# A nanobody interface with an ArsR family transcriptional regulator

The target is an ArsR family transcriptional regulator from Halobacteria.

Target sequence: MSEETDLSTVLAVLDDEYAREILTNTSIEPMSASTLSERCDASLPTIYRRLDRLEECHLVTEETELAPDGNHFSVYSANLDRLELSLEDGSFALELTYRDEDVADKFTRLWEGMR

Starting nanobody (VHH), numbered sequentially along the chain: QVQLQESGGGLVQPGGSLRLSCAASGFDFEDYPMSWVRQAPGEGREWVSRIKMFSGKAYYADSVKGRFTIARDNVKNTLYLLMDSLKSDDTAVYYCARMNLESEAPYSYDYWGQGTQVTVSS

This is the structural model for those sequences.
């Protein structure tokens, strides 16, 4: 997976003010889309679209409770711990640290980026 | 006008496979989560599967998990349901449904197709 491809996608999502506001709110506690709509003063469609983009980049995690009739209820938590951007050997290198990531796995992933 | 049109149903033997399609028009298809819902004769509607808009994350009812695959093509504005290892219990009318984004009430649908019949002979 190219670090530069991931870089463009991640930077585009983080440039979005609603996406950042969702991340800050859900970093404190898990929240539903309805709660985020109220907190961010944004429509539900806006919140859902941003949540889905954030989930695509693995920047939020969704916990879904499935009702017996197949209906879903979801809460979202920020999964971003740290973003590091470096310029090395003529190219950008992006490192994301996730909140649910083991320390050993983080170290391995950094050095496996040479594969 | 929002329109959803299912196709691909038919008669199949147990253990067989079918691919259902749902052609969508009149809205920005890529901006909506979509679901398949089925209704067997004399029964209520049963949710089958859901797929998110951008991430493509998919959810399945326990009764179909591992046998059915939901997919979407945002270029062709088409939703799919790939059904493998079909059983007589899968006999139903299958509906394509658009999720209502104006409601936190999860799993409310604001538009439905007319349905396509799937019959698995026992």
């Amino acid at each position: 997976m190219s670090e530069e491809t991931d870089l463009s996608t991640v930077l585009a999502v983080l440039d979005d003010e609603y996406a950042r506001e969702i991340l800050t709110n859900t970093s404190i506690e898990p929240m539903s889309a309805s709660t985020l709509s109220e907190r961010c003063d944004a429509s539900l469609p806006t919140i859902y679209r941003r949540l889905d983009r954030l989930e695509e980049c693995h920047l939020v995690t969704e916990e879904t409770e499935l009702a017996p009739d197949g209906n879903h209820f979801s809460v979202y938590s920020a999964n971003l711990d740290r973003l590091e951007l470096s310029l090395e050997d003529g190219s950008f290198a992006l490192e994301l640290t996730y909140r649910d990531e083991d320390v050993a796995d983080k170290f391995t992933r950094l050095w496996e980026g040479m594969r | 006008q929002v329109q959803l049109q299912e196709s691909g149903g038919g008669l199949v033997q147990p253990g067989g496979s079918l691919r259902l399609s749902c052609a969508a028009s009149g809205f920005d298809f890529e901006d909506y989560p979509m679901s398949w819902v089925r209704q067997a004769p004399g029964e209520g509607r049963e949710w089958v599967s859901r797929i998110k808009m951008f991430s493509g994350k998919a959810y399945y009812a326990d009764s179909v998990k591992g046998r059915f695959t939901i997919a979407r093509d945002n270029v062709k504005n088409t939703l799919y349901l790939l059904m493998d290892s079909l059983k007589s219990d899968d006999t139903a009318v299958y509906y394509c449904a658009r999720m209502n984004l104006e409601s936190e009430a999860p799993y409310s649908y604001d538009y439905w197709g007319q349905g396509t019949q799937v019959t698995v002979s026992s």

All structures here are predicted, and the binding outcomes are computed from them rather than measured.

## CDR2 beside an acidic helix

Should S55R be made in the starting binder, recognition of the target is predicted to deteriorate sharply. Ser55, in CDR2, hydrogen-bonds to target Asp52 through both its backbone and its side chain, and rests against target Glu56. Arginine might seem a natural partner for these acidic residues, but the variant cannot be placed on the target with confidence. A likely reason is that the short serine hydroxyl meets Asp52 in a close geometry that a long side chain cannot reproduce. Ser55 is kept.

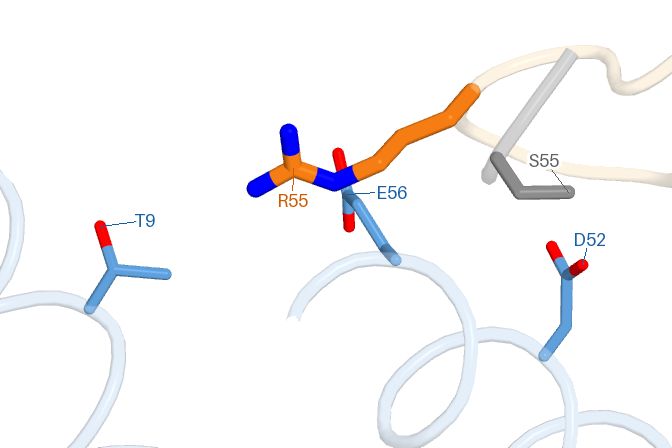
S55R near target Asp52 and Glu56, with the variant laid onto the earlier design's pose, the old side chain in gray, the new one in orange and target residues in blue. Dashes in these pictures mark polar contacts in a single prediction; the text counts only contacts that most of the models share.

## CDR3 at target Ser34 and Pro45

With E104F, the predicted hold of the binder on the target loosens greatly. In the starting design, Glu104 of CDR3 lies against target Ser34 and hydrogen-bonds to its backbone. Phenylalanine offers a rigid ring with no polar group, and no reliable binding mode emerges. Either the missing bond or the added bulk could be responsible, and this variant alone cannot distinguish them.

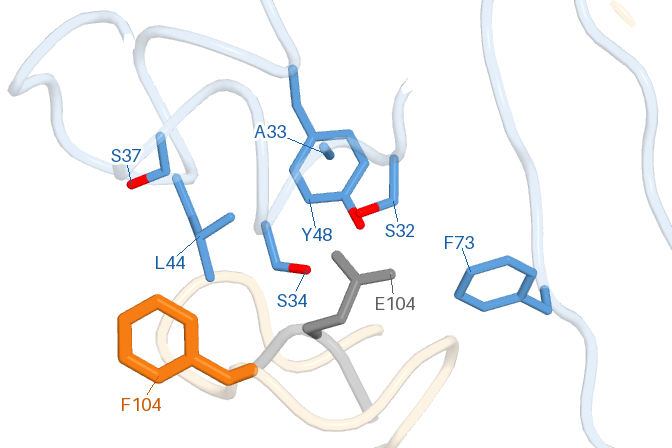
E104F, with nearby target residues including Ser34, Leu44, Tyr48 and Phe73.

In this binder, E102V is expected to reduce binding. Glu102 of CDR3 leans on target Pro45, a nonpolar ring that might be thought to suit valine. Valine, however, is shorter and branches next to the backbone, so it may lack the reach of glutamate. The modelled complex is too uncertain to show what becomes of the contact.

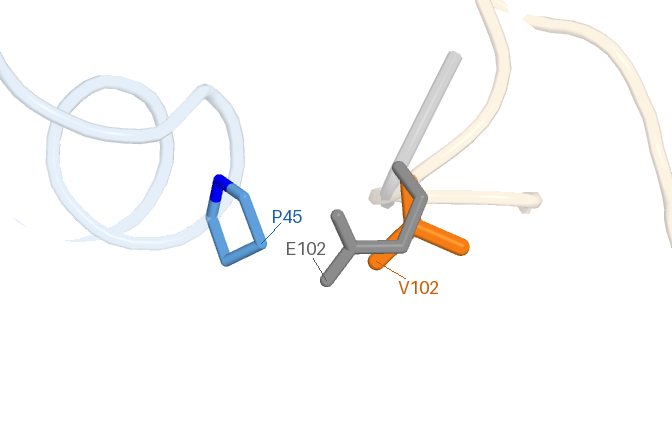
E102V in the binder, beside target Pro45.

E102A, when compared with the running best, produces looser computed binding. Alanine leaves only a methyl group where glutamate meets target Pro45, and again the binder has no dependable placement. Since alanine is unbranched, short length is a more plausible common cause for the two results at position 102 than branching. The starting design remains the running best.

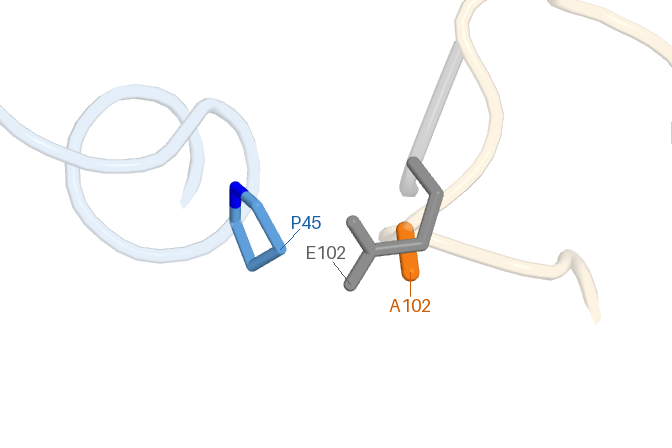
E102A in the binder, beside target Pro45.

## CDR3 between strand and helix

Should A105Y be made, modelled recognition of the target improves. Ala105 of CDR3 has no consistent contact with the target, whereas tyrosine reaches Asn71 and Phe73 on a target strand. Its broad ring probably covers surface that a methyl group leaves exposed. The design comes out ahead even though binder Glu104 loses its hydrogen bond to the backbone of target Ser34. A105Y is carried forward in the new running best.

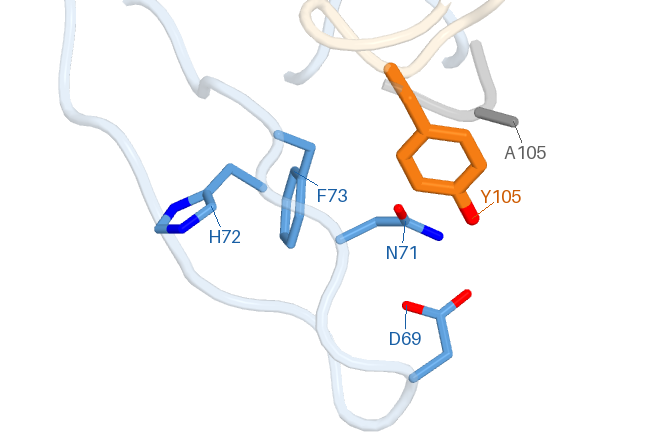
A105Y, with target Asp69, Asn71, His72 and Phe73.

With L101I, the binder's hold on the target is predicted to loosen. Leu101 of CDR3 spans target Pro45 and Tyr48, but isoleucine keeps only the contact with Pro45. The two side chains are isomers, which suggests that shape matters here beyond hydrophobicity.

The effects also spread across the interface. Binder Asp31 gains a salt bridge to target Arg49, and binder Arg50 gains a hydrogen bond and packing with target His72. Meanwhile, binder Lys52, Met53 and Ser55 lose their packing against target Asp52, Arg49 and Glu56, respectively. The new polar contacts apparently fail to compensate, and leucine stays.

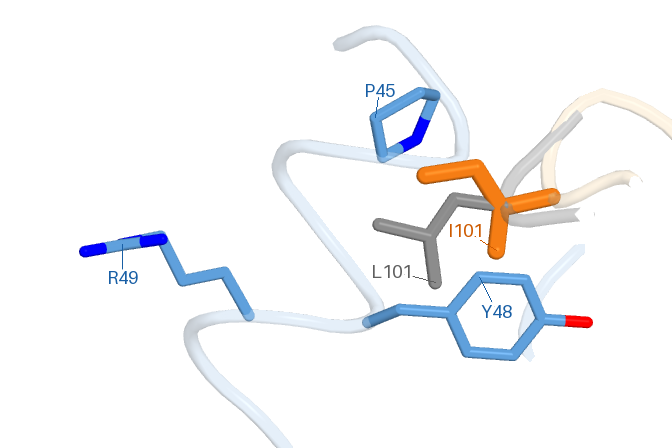
L101I, with target Pro45, Tyr48 and Arg49.

## CDR2 and CDR1 along the helix

In the binder that now carries A105Y, S55R reduces predicted binding. This time the complex can be interpreted: arginine only grazes target Glu56, and the hydrogen bonds from position 55 to target Asp52 are gone. The neighbouring binder residue, Phe54, loses its backbone hydrogen bond to Asp52 and its packing against target Arg49 and Asp52. New hydrogen bonds, from the binder's Met53 backbone to target Asp52 and from binder Tyr59 to target Glu55, do not restore the balance. The large side chain seems to unseat this part of CDR2, and the mutation is dropped.

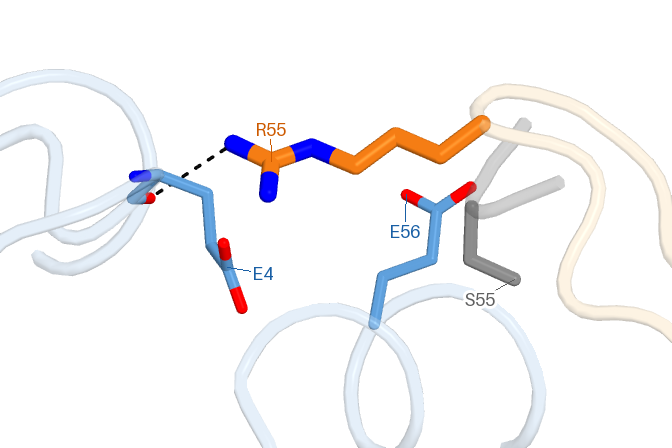
S55R near target Glu4 and Glu56, with the old binder laid onto the new pose.

D31I, when compared with the running best, produces roughly equivalent binding in the model. Asp31 of CDR1 only brushes target Arg49. Isoleucine lies more fully against that residue and adds a hydrogen bond through its own backbone. Nonpolar contact with the arginine may be offsetting the loss of a complementary charge, although the contacts do not settle this. Asp31 is retained.

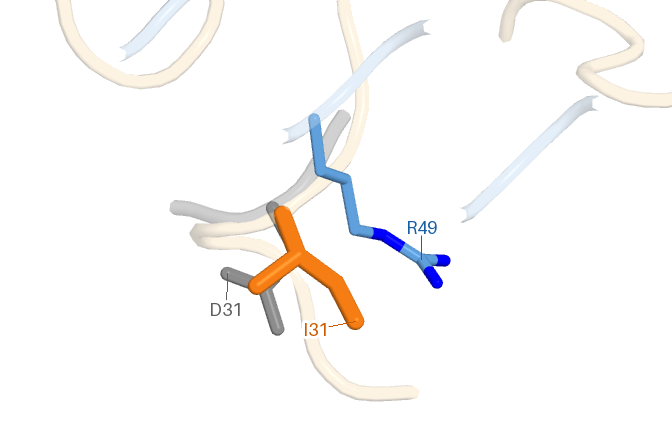
D31I in the binder, beside target Arg49.

## CDR3 at the target strand and Ser34

Should Y105G be made, recognition of the target is expected to deteriorate severely. Glycine removes the ring that lies on target Asn71 and Phe73, and the prediction no longer settles on a trustworthy complex. Glycine also frees the backbone, which may make the bound shape of CDR3 harder to maintain. That would help explain why alanine at this position supports a defined pose despite having no steady contact. Tyr105 stays.

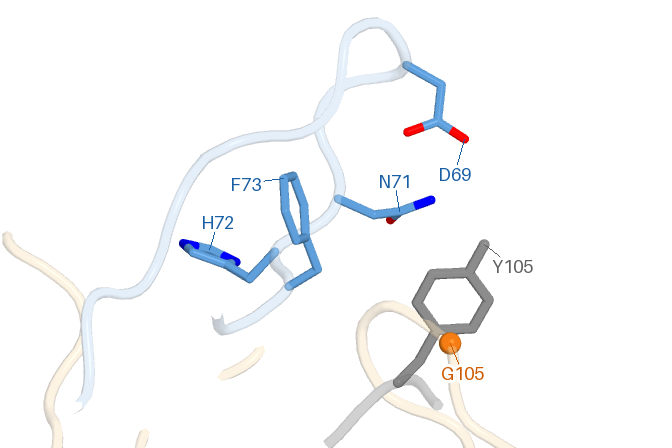
Y105G, with target Asp69, Asn71, His72 and Phe73.

With E104R, the computed hold on the target loosens. In the running best, Glu104 sits against target Ser34 while its backbone hydrogen-bonds to target Tyr48. Arginine loses that bond and makes only glancing contact with target Ser34 and Leu44. Charge reversal may contribute, but the earlier result with neutral phenylalanine suggests a shared difficulty in accommodating large side chains. The mutation is not kept.

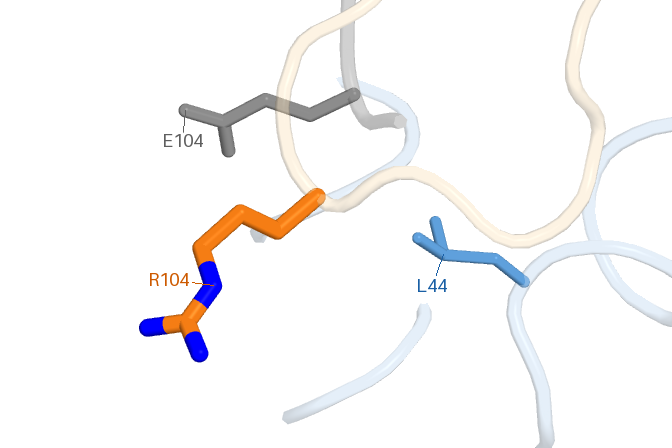
E104R near target Leu44, with the old binder laid onto the new pose.

In this binder, P106I greatly boosts predicted binding. Pro106 of CDR3 has only marginal contact with target His72. Isoleucine packs against both His72 and Phe73, and its main chain forms a hydrogen bond with the main chain of His72.

Proline has no backbone NH and restricts the conformation of the chain, so it is often a poor partner for the edge of a strand. Replacing it plausibly permits backbone pairing while also supplying a larger nonpolar surface, though this variant does not separate the two effects. Elsewhere, binder Met53 gains contact with target Tyr48, and binder Lys52 loses its packing against target Asp52. The running best becomes A105Y/P106I.

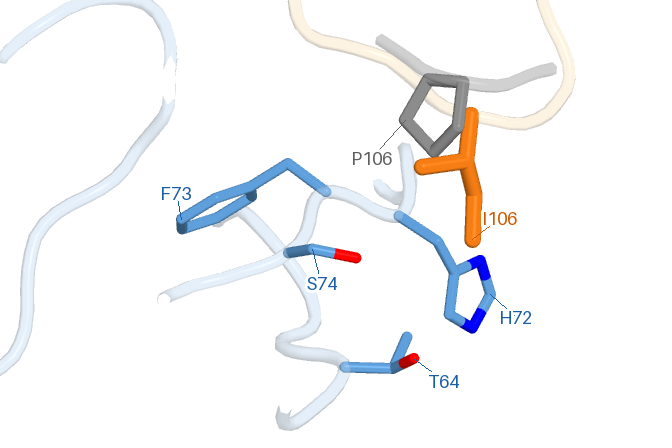
P106I, with target Thr64, His72, Phe73 and Ser74.

Y105W, when compared with this running best, produces about the same modelled binding. With Ile106 beside it, binder Tyr105 hydrogen-bonds to Asp69 in a target loop and lies against target Asn71. Tryptophan gives up the hydrogen bond but spreads across target Ala67, Asn71 and Phe73. Broader packing appears to balance the lost polar contact, suggesting that a large aromatic ring is the main requirement. Tyrosine is retained.

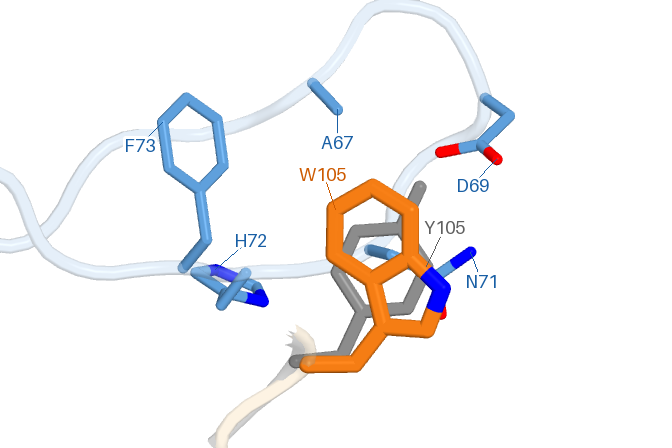
Y105W, with nearby target residues including Ala67, Asp69, Asn71 and Phe73.

## The CDR2 turn at target Asp52

Should S55Y be made, predicted recognition of the target deteriorates. Tyrosine keeps a hydroxyl group but carries it far from the backbone, and it finds no stable contact to replace those of serine with target Asp52 and Glu56. Binder Phe54 again loses its backbone hydrogen bond and packing with Asp52. Arginine and tyrosine differ greatly in chemistry yet disturb the same neighbour, which points to size as the likely problem. Ser55 remains.

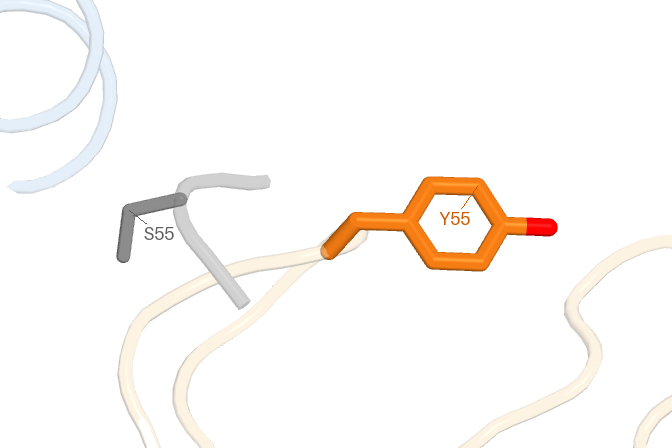
S55Y, with the old binder laid onto the new pose.

## The glutamates of CDR3

With E104V, the expected hold of the binder on the target is essentially unchanged. Valine preserves both the packing against target Ser34 and the backbone hydrogen bond to target Tyr48. Farther away, the backbone of binder Asp31 gains a hydrogen bond to target Arg49, binder Lys52 regains contact with target Asp52, and binder Met53 leaves Tyr48.

In this background, position 104 seems not to need a negative charge. Compact valine may fit where phenylalanine and arginine do not, although those mutations were made in earlier designs. The running best keeps Glu104.

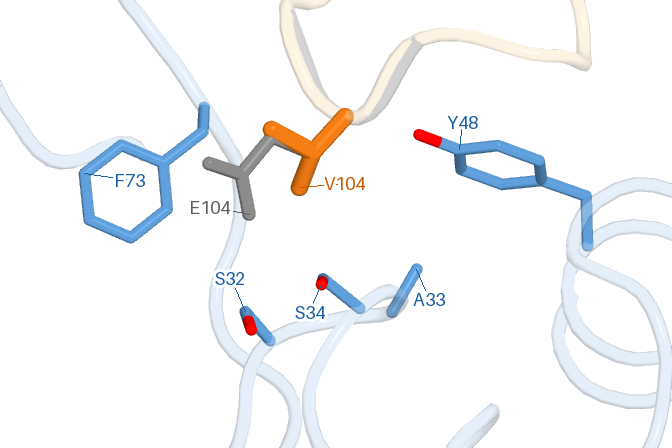
E104V, with nearby target residues including Ser34, Tyr48 and Phe73.

In this binder, E102F does not appreciably alter computed binding. Phenylalanine rests on target Pro45 just as glutamate does. Together with the valine and alanine variants, this suggests that reaching Pro45 matters more than charge. The comparison is imperfect, because A105Y/P106I may also have made the interface more tolerant. Glu102 is kept.

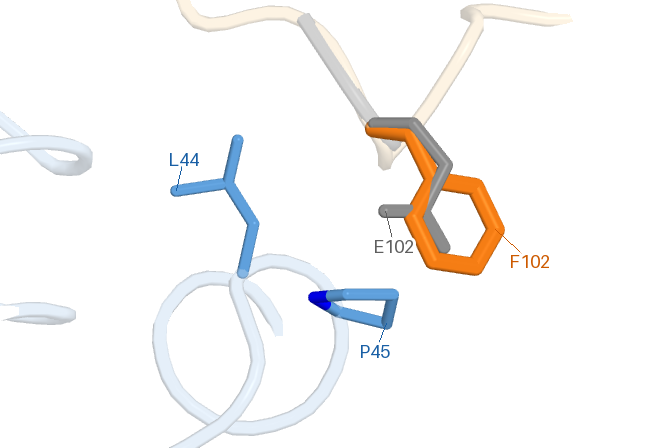
E102F, with target Leu44 and Pro45.

## CDR2 at target Arg49 and Arg53

F54Y, when compared with the running best, produces tighter predicted binding. Both rings lie against target Arg49, Asp52 and Arg53, and both residues hydrogen-bond to Asp52 through the backbone. The added hydroxyl shows no bond of its own, so the direct contacts do not explain the gain.

The differences appear nearby. The backbones of binder Asp31 and Met53 gain hydrogen bonds to target Arg49 and Asp52, respectively, and binder Lys52 comes to rest against Asp52. Tyrosine may suit this charged surface better and let the loops settle more closely. F54Y joins the running best.

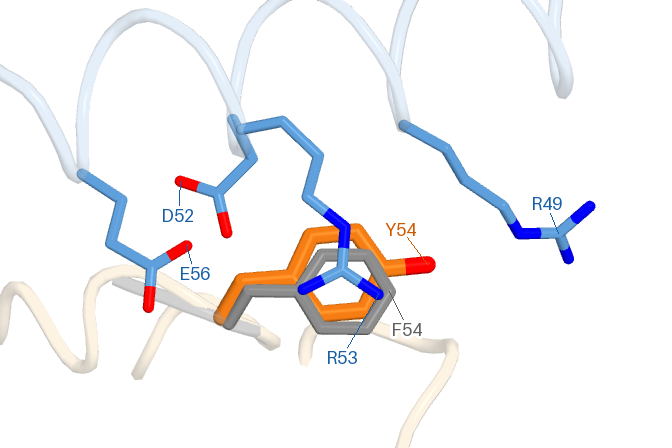
F54Y, with target Arg49, Asp52, Arg53 and Glu56.

Should Y54M be made, recognition of the target is predicted to deteriorate. Methionine keeps the backbone hydrogen bond to target Asp52 but loses the ring's packing against target Arg49, Asp52 and Arg53. Binder Asp31 also loses its backbone bond to Arg49, while binder Lys52 and Met53 lose packing against Asp52 and Arg49, respectively. A flat aromatic face can lie along arginine side chains, and flexible methionine appears to be a poor substitute. Tyr54 stays.

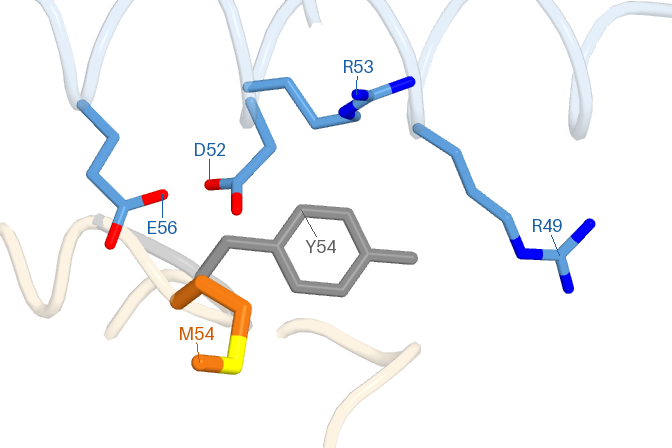
Y54M, with target Arg49, Asp52, Arg53 and Glu56.

## The interface as a whole

The best design in the series is F54Y/A105Y/P106I. Its predicted binding is far better than that of the starting nanobody, and its interface is modelled with confidence.

Final sequence: QVQLQESGGGLVQPGGSLRLSCAASGFDFEDYPMSWVRQAPGEGREWVSRIKMYSGKAYYADSVKGRFTIARDNVKNTLYLLMDSLKSDDTAVYYCARMNLESEYIYSYDYWGQGTQVTVSS

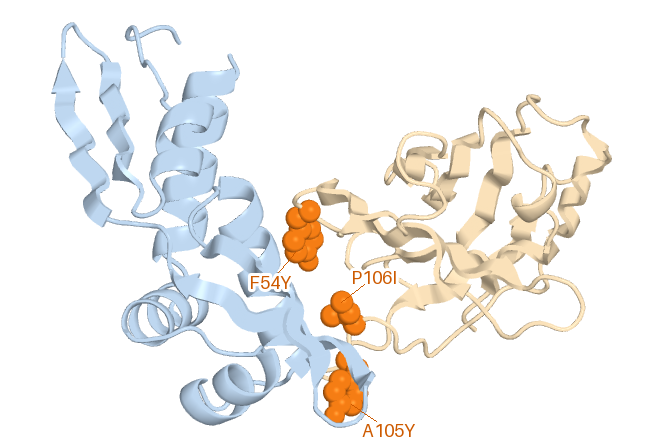
The whole final complex, with the target in pale blue, the binder in pale orange and the side chains that differ from the start as orange spheres.

The predictions favor a binder that engages both the target's charged helix and its strand around His72. On the helix, CDR2 does best with an aromatic residue at 54, preferably tyrosine, and a small serine at 55 to hydrogen-bond with target Asp52. Binder Arg50, Lys52 and Lys57 form salt bridges with the acidic patch of target Glu55 and Glu62, and binder Tyr59 hydrogen-bonds to Glu62, although no variant tests these positions.

In CDR3, the predictions favor tyrosine or tryptophan at 105 and isoleucine at 106, where backbone pairing accompanies nonpolar packing. Leucine suits 101, spanning target Pro45 and Tyr48. Position 102 accepts glutamate or phenylalanine, 104 accepts glutamate or valine, and 31 in CDR1 accepts aspartate or isoleucine.

The same predictions argue against methionine at 54, isoleucine at 101, short side chains at 102, large ones at 104, glycine or alanine at 105 and proline at 106. They also disfavor bulk at 55, even when its charge complements the target.